Binder substitutions against a bacterial methylated-DNA--protein-cysteine methyltransferase

The residue to watch on this target is an arginine near the end of a helix: long, positively charged, and within reach of both helices of the binder. The target is methylated-DNA--protein-cysteine methyltransferase from Bacteria, a member of a family that repairs alkylated DNA by moving the alkyl group onto one of its own cysteines. The binder is a 63-residue minibinder.

Target sequence: MTVRWTVVDTPIGPLSCAVDDIGLCALQFGALDVVQDVDPLLDDVAGQLRAYFAGELVEFTVPVSVRRGSDFERAVWAELSRIPYGETHTYGEVARAVGEPDAARAVGVACNRNPVAVVVPCHRVVGAGGKLVGFGGGLPRKRHLLELEARVRMEHDWLA

Starting binder sequence: DLDYLEYEIKFLRRQIEEVEEYIEESKEEGDEEEVEELEQFLKEVKKELKNVEREYEREKKKQ

Backbone model:
């Protein structure tokens, strides 16, 4: 399976994206030194990312290809995808949701191992006192994503 | 796919560095349970990195 790459410029800096024949298999902060490809799925990913950062997209519809991860990690990532746009859950809440109520720290580790940042929304998980909050791409980026989603949700509530 | 394996190696190395920093912070806070759990995670990530590095070298020889 040939993996195809692109780099998407966003308000939080460049994001490097990879797709395989199944879907989006990597989304990472920063510009990787890769040969960029022309591909319809990459175009769709880029378009959805641009819409997301413009505040126009609240749910990604690109397929996600999880190429690695334990059963626990995959359960955590699936639970992250259920957190609604503009909401946050704590590490403990996610741990309870995956059936491991004492595993809040392990949830944080799984969030840090998320292969598809933003689309699998690890930024929506927060902790008391900020522990493990900075694993995924740094606190400034996490704050930006949370503030964007909060602003858009507040605008939606005003218009409703 | 050498580009993807190279990405995975860089990703795992960055994860190791970040976890090592959290271990030091947790030691300074005296959270012994967190340190033990983070050290176990670090061991698992290092093992995964070695596996991916072996896969990369095997794939590179085919090139």
């Amino acid at each position: 399976m040939t993996v195809r790459w692109t780099v998407v410029d966003t308000p939080i800096g460049p994001l490097s994206c990879a797709v395989d024949d199944i879907g989006l298999c990597a989304l990472q902060f920063g510009a990787l030194d890769v040969v960029q490809d022309v591909d319809p799925l990459l175009d769709d990913v880029a378009g959805q990312l641009r819409a997301y950062f413009a505040g126009e997209l609240v749910e990604f519809t690109v397929p996600v290809s999880v190429r690695r991860g334990s059963d626990f990690e995959r359960a955590v990532w699936a639970e992250l995808s259920r957190i609604p746009y503009g909401e946050t859950h704590t590490y403990g809440e996610v741990a309870r949701a995956v059936g491991e109520p004492d595993a809040a720290r392990a949830v944080g580790v799984a969030c840090n191992r998320n292969p598809v940042a933003v689309v699998v929304p690890c930024h929506r998980v927060v902790g008391a006192g900020g522990k493990l909050v900075g694993f995924g791409g740094g606190l400034p980026r996490k704050r930006h994503l949370l503030e964007l989603e909060a602003r858009v949700r507040m605008e939606h509530d005003w218009l409703a | 796919d050498l580009d993807y394996l190279e990405y995975e190696i860089k990703f795992l190395r960055r994860q190791i560095e970040e976890v090592e920093e959290y271990i030091e912070e947790s030691k300074e806070e005296g959270d012994e349970e967190e340190v033990e759990e983070l050290e176990q995670f670090l061991k698992e990530v290092k093992k995964e990195l070695k596996n991916v590095e072996r896969e990369y070298e095997r794939e590179k020889k085919k090139q």

That arginine is R113 of the target. Two more, R68 in a loop and R105 on the same helix as R113, make this a strongly positive site. Beside them lie a greasier strand patch around W5, C25 and A26, and V109 on the helix. The starting binder meets the site with helix 1 and helix 2, bringing both acidic and aromatic side chains.

All structures here are modelled, and the binding changes are a computational model's forecasts, not observations. Each variant is compared with the current lead, which at first is the starting design.

1. The first variant carries two substitutions in helix 1 of the binder, Y4→R and E8→L. In the current lead, Y4 packs against target residues V3, W5, C25 and R67, while E8 forms a salt bridge with R68. The pair is predicted to bind more weakly, so the lead stays as it was. The model gives no trustworthy placement for either new side chain. A likely reason is charge: R4 brings a positive group towards R67, and L8 cannot pair with R68. The two effects can't be separated here.

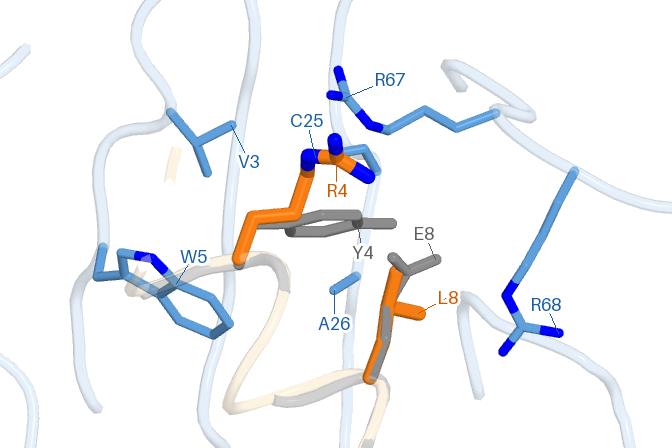
Y4→R and E8→L laid onto the earlier design's pose, with the old side chains in gray, the new ones in orange and target residues including V3, W5, C25, R67 and R68 in blue. Here and below, any dashes link polar atoms that lie close in one sampled model; the text goes by what most predictions agree on, which may be fewer bonds.

2. Next come E29→L, near the end of helix 1, and E48→M, in helix 2. E29 forms a salt bridge with target K131, and E48 forms salt bridges with both R68 and R113. The calculation disfavors this variant, and the lead is kept. Again there is no reliable pose from which to read new contacts. Both substitutions swap a negative charge for a neutral, greasy side chain opposite positive target residues, which probably costs attraction, though the variant doesn't show which one matters more.

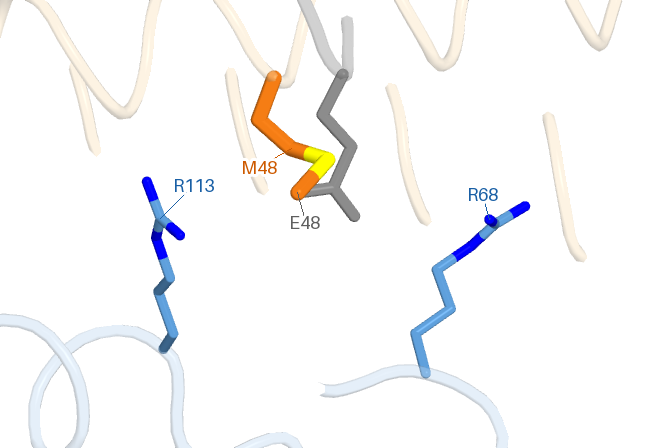
Close-up of E48→M facing target residues R68 and R113.

3. This variant has one substitution, Y22→I in helix 1. Y22 uses its side chain to hydrogen-bond to the backbone of target G134. Predicted affinity is essentially unchanged, and the lead is retained. I22 makes no lasting contact with the target, and the E29 salt bridge with K131 disappears from the model as well. Isoleucine has no polar group to replace the hydrogen bond, so its loss is unsurprising; the flat outcome suggests that the bond contributes little.

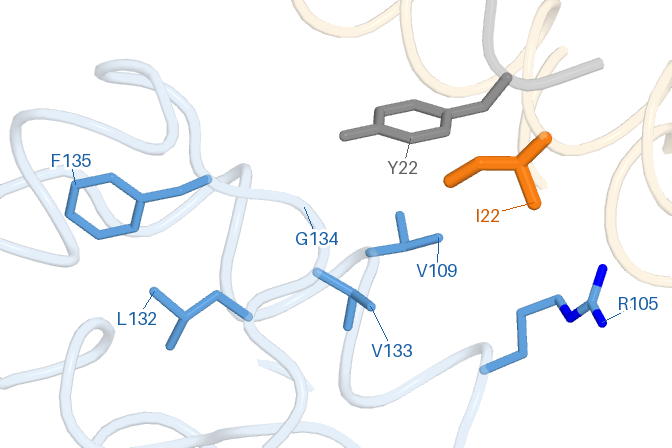
Close-up of Y22→I with target residues R105, V109 and G134 among those drawn.

4. E29→D keeps the negative charge at position 29 but shortens the side chain. In the lead, E29 pairs with target K131. The predicted effect is close to neutral, so the lead doesn't change. D29 has no stable contact with the target. The shorter acid probably falls short of K131, and the salt bridge appears to be worth little in the calculation.

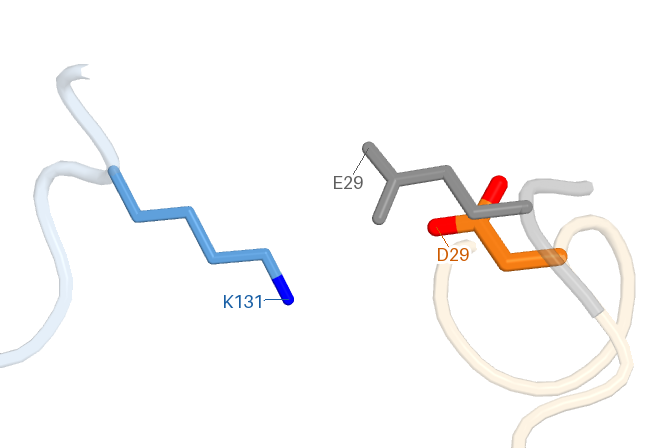
Close-up of E29→D beside target residue K131.

5. F11→Y adds a single hydroxyl group to a ring in helix 1. F11 packs against target residues Q28, R68 and R113. The substitution is expected to reduce affinity, and the lead keeps its phenylalanine. The model offers no dependable pose for Y11. Since the two side chains differ only by that hydroxyl, the likely problem is a polar group added where the ring was packed.

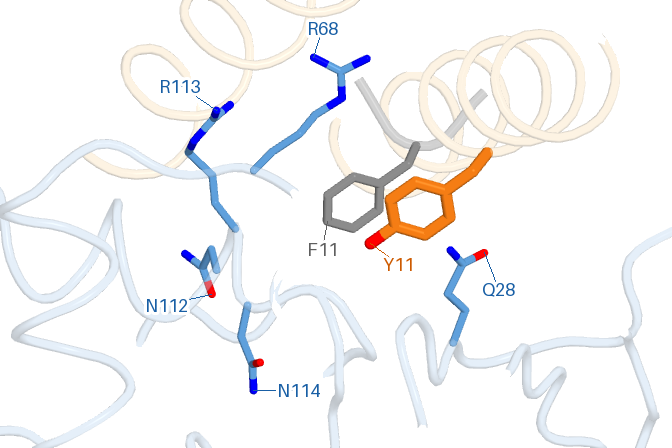
Close-up of F11→Y with target residues Q28, R68, N112, R113 and N114.

6. Position 22 is changed again, this time as Y22→W. The tyrosine being replaced hydrogen-bonds through its side chain to the backbone of target G134. The calculation sees no real difference, and the lead stands. W22 packs against V109 instead, and elsewhere Y4 gains a hydrogen bond to R67. The large, mostly nonpolar tryptophan suits a valine neighbor, and this new packing may roughly offset the lost hydrogen bond.

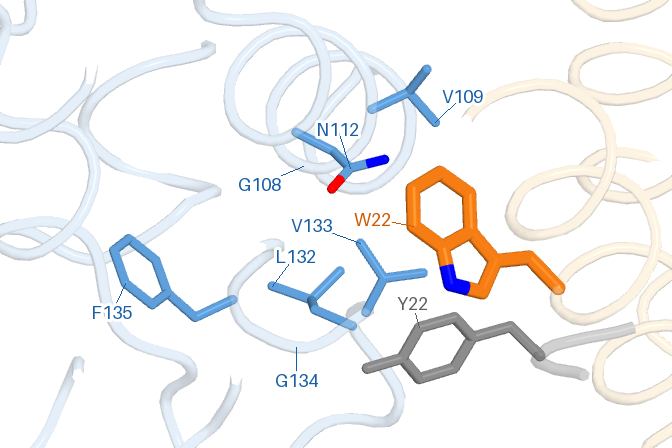
Close-up of Y22→W with target residues V109, N112 and G134 among those drawn.

7. D1→F changes the first residue of the binder, which lies in a loop. D1 packs on target V3 and hydrogen-bonds to its backbone through the aspartate side chain. The predicted effect is negative, and D1 is kept. No confident placement is available for F1. Phenylalanine could in principle pack on V3, but it cannot make the side-chain hydrogen bond, which is the likeliest loss.

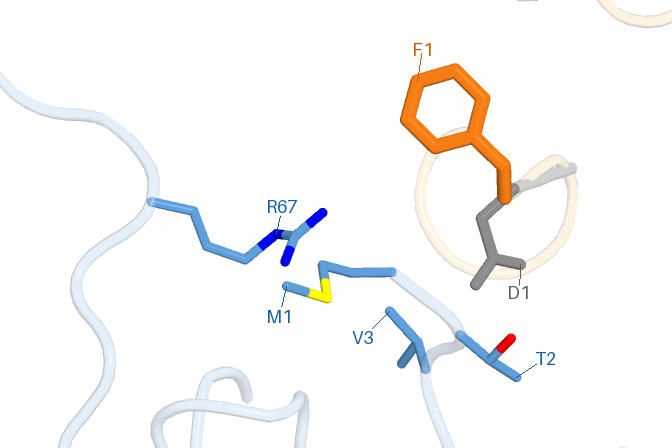
D1→F laid onto the earlier design's pose, near target residues M1, T2, V3 and R67.

8. E34→Q removes a negative charge at the start of helix 2 while nearly keeping the side chain's size. E34 packs on target R105. Predicted binding comes out about level with the lead, which is not replaced. Q34 has no persistent contact, and the model also loses D1 packing on V3 and the E29 salt bridge with K131. With all that gone and the prediction flat, the negative charge at position 34 seems to add little.

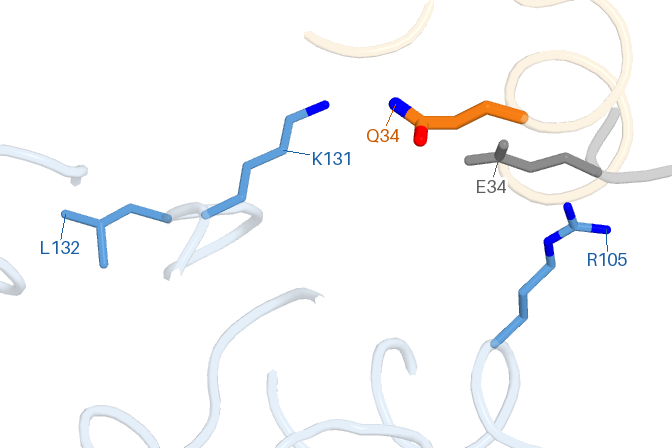
Close-up of E34→Q near target residues R105, K131 and L132.

9. E48→Y tests position 48 by itself. The glutamate sits in helix 2 and forms salt bridges with target residues R68 and R113. The variant is predicted to bind more weakly, so E48 remains. There is no reliable pose for Y48. Tyrosine can pack against an arginine, but it carries no negative charge, and that missing charge between two positive residues is the probable cause.

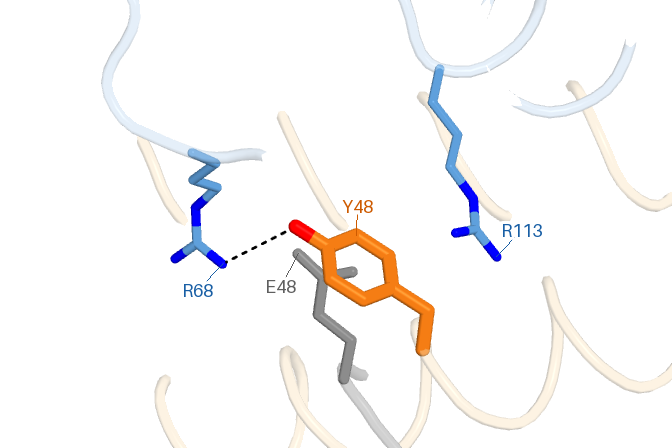
Close-up of E48→Y facing target residues R68 and R113.

10. Two acids are replaced together: E8→W in helix 1 and E48→Q in helix 2. E8 pairs with target R68, and E48 pairs with R68 and R113. The calculation disfavors the combination, and the lead carries on unchanged. Neither new side chain is placed with confidence. Both substitutions remove negative charge next to arginines, a plausible shared cause, but the result belongs to the pair and not to either one.

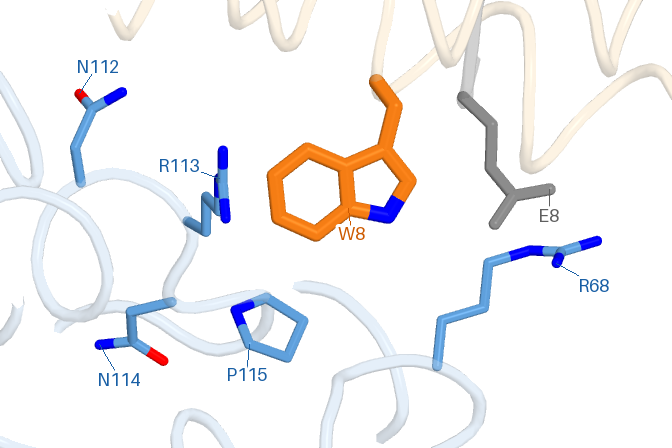
Close-up of E8→W with target residues R68, N112, R113, N114 and P115.

11. E29→T returns to the end of helix 1, swapping the glutamate that pairs with target K131 for a small, neutral, polar residue. Affinity is predicted to stay about where it was, and the lead is kept. T29 makes no steady contact, while R14 of the binder gains a hydrogen bond to target Q28. Threonine has no charge to offer K131, so the unchanged prediction suggests that this salt bridge matters little.

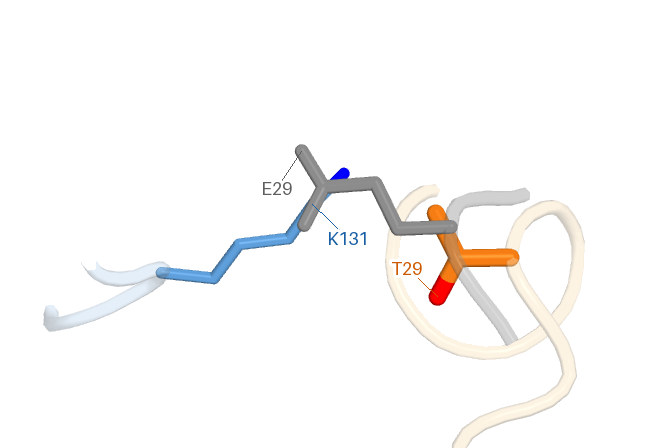
Close-up of E29→T beside target residue K131.

12. Both substitutions in this variant are in helix 2: E34→A and V45→I. E34 packs on target R105, and V45 makes only marginal contact with R113. The pair is expected to enhance affinity by a large margin, and it becomes the current lead. A34 still packs on R105, and I45 now packs on R113. F11 also reaches P115, and Q15 gains a hydrogen bond to R113. Isoleucine's extra bulk probably helps it cover R113, but the variant doesn't divide the gain between the two substitutions.

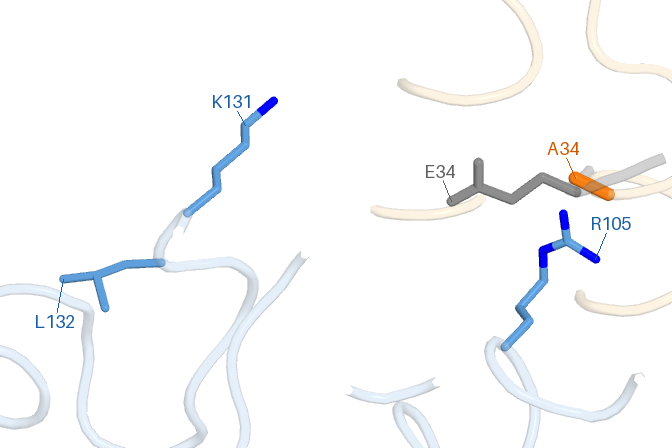
Close-up of E34→A near target residues R105, K131 and L132.

13. A34→Y puts a large aromatic ring where the new lead has a small alanine packed on target R105. The calculation strongly disfavors it, and A34 stays. Y34 also packs on R105, but other contacts vanish: the Y7 hydrogen bond to Q28, L38 packing on R105 and I45 packing on R113. The likely reason is size, with the bulky ring disturbing its surroundings.

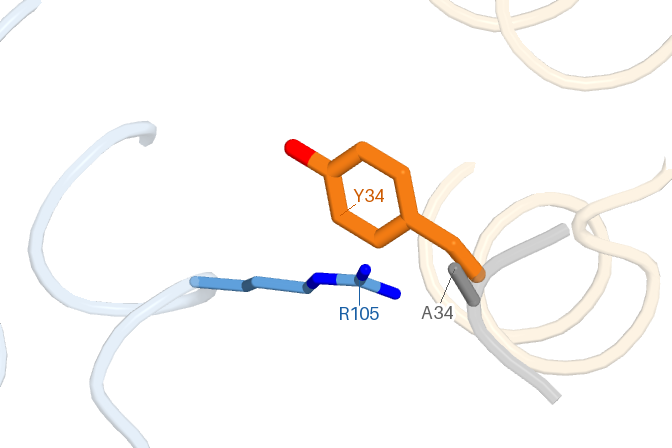
Close-up of A34→Y against target residue R105.

14. F11→L and Q15→Y are made together in helix 1. F11 packs on target residues Q28, R113 and P115, while Q15 packs on R113 and hydrogen-bonds to it. The predicted effect is strongly negative, and the lead is unchanged. L11 keeps only Q28, and Y15 packs on R113 without the hydrogen bond. The D31 salt bridge with R105 is lost, as is packing by A34 on R105 and by I45 on R113. Leucine, smaller and not aromatic, probably covers less, but the share of each substitution is unknown.

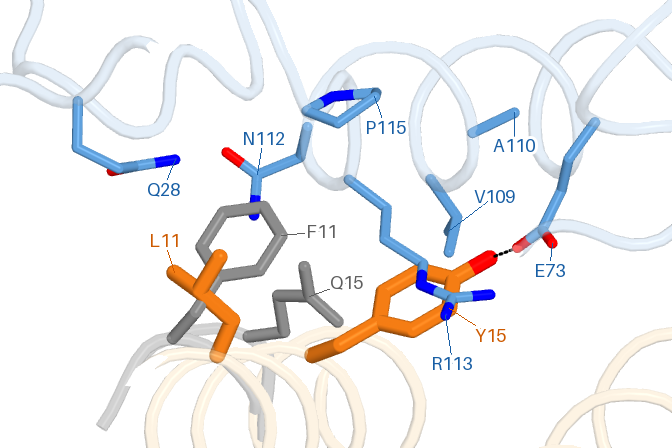
Close-up of F11→L and Q15→Y with target residues including Q28, N112, R113 and P115.

15. A34→S is a much smaller change at position 34, adding one hydroxyl to the alanine that packs on target R105. Even so, it is predicted to bind far more weakly, and the alanine is retained. S34 still packs on R105 and even gains a hydrogen bond to it, while Y7 loses its hydrogen bond to Q28. These contacts don't account for so large a drop. The added polarity may be unwelcome, but that is a tentative reading.

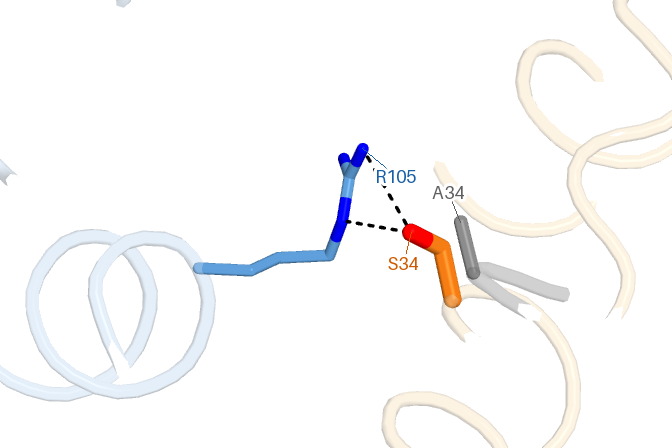
Close-up of A34→S against target residue R105.

16. L12→I swaps one greasy side chain for another of the same size but different branching, in helix 1. L12 has only a marginal contact with target R113. The calculation favors the substitution, and this variant becomes the current lead. I12 has no steady contact of its own, though V52 in helix 2 now packs on R68. That new packing may contribute, but the modelled contacts show no clear route from position 12 to the gain.

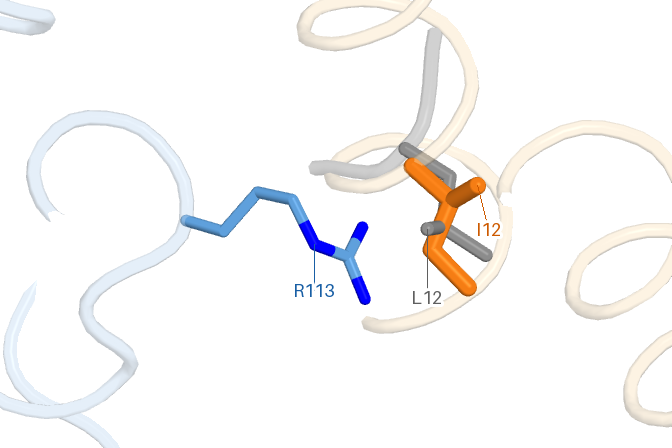
Close-up of L12→I near target residue R113.

17. L38→Y enlarges a side chain in helix 2 that packs on target R105. The variant is predicted to bind more tightly, and it takes over as the current lead. Y38 packs on both R105 and V109. V19 now packs on V109 and F41 on R105, while D1 loses its packing on V3. The larger, aromatic tyrosine probably covers more of the arginine and the neighboring valine than leucine does.

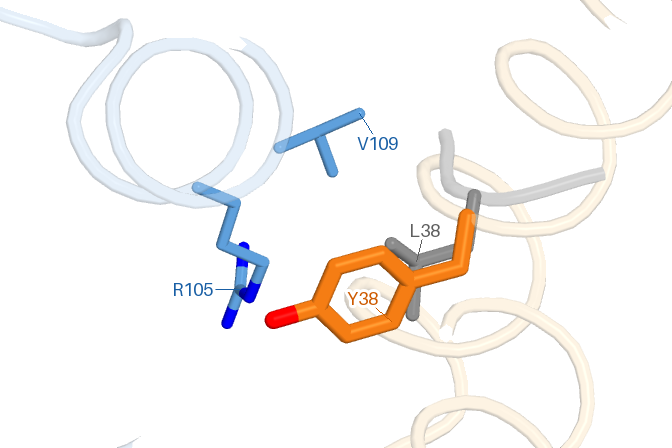
Close-up of L38→Y against target residues R105 and V109.

18. Y22→W is tried again, now in the improved background, where Y22 hydrogen-bonds to target N112. Once more the prediction barely moves, and the tyrosine stays. W22 packs on G108, V109 and N112, and D1 regains its packing on V3, but V19 no longer packs on V109. The tryptophan seems to trade a polar contact for a broader nonpolar one, with no net advantage.

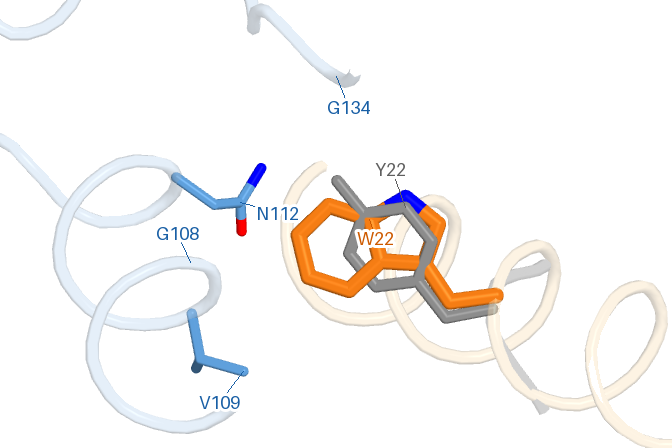
Close-up of Y22→W with target residues G108, V109, N112 and G134.

The best design overall is therefore the lead from the seventeenth variant, carrying E34→A, V45→I, L12→I and L38→Y. It is predicted to bind far more tightly than the starting design, through a confidently modelled interface.

Final binder sequence: DLDYLEYEIKFIRRQIEEVEEYIEESKEEGDEEAVEEYEQFLKEIKKELKNVEREYEREKKKQ

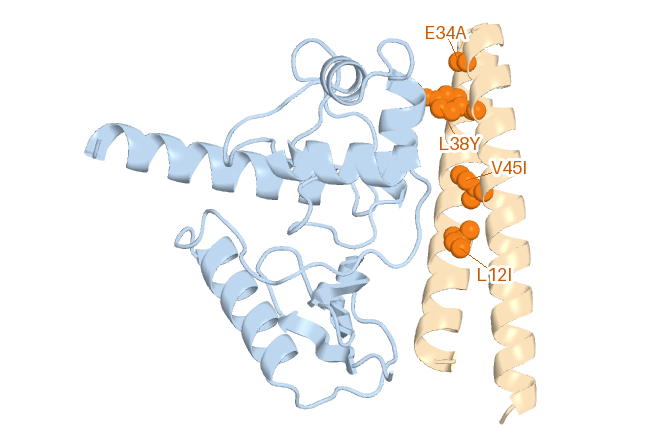
The whole final complex, with the target in pale blue, the binder in pale orange and the side chains that differ from the start as orange spheres.

What this target wants, as far as the predictions go, is negative charge and close packing around its three arginines. E48 is the best-supported acid: replacing it alone with tyrosine is unfavorable, and it pairs with R113 in the final model. E8 pairs with R68 and looks worth keeping, but it was only changed alongside other residues. E29 is different, since aspartate and threonine both leave the prediction flat.

The packing positions each need a particular shape. Position 11 favors phenylalanine; tyrosine is worse, and leucine fares badly in a pair. Position 38 favors tyrosine over leucine, against R105 and V109. Position 34 favors small, nonpolar alanine over tyrosine or serine, although its advantage over glutamate was never isolated from V45→I. Isoleucine at 45 packs on R113, with the same caveat. Isoleucine at 12 is favored for reasons the contacts leave open.

At the edge, D1 is preferred to phenylalanine, probably for its hydrogen bond to V3. Y4 covers the strand patch around W5 and C25, but its only replacement, arginine, came with a second change. Position 22 tolerates tyrosine, isoleucine or tryptophan, so it offers freedom more than gain. The predictions favor avoiding three things: stripping acids that face R68 and R113, adding polar groups to the packed ring at 11, and putting bulk at 34.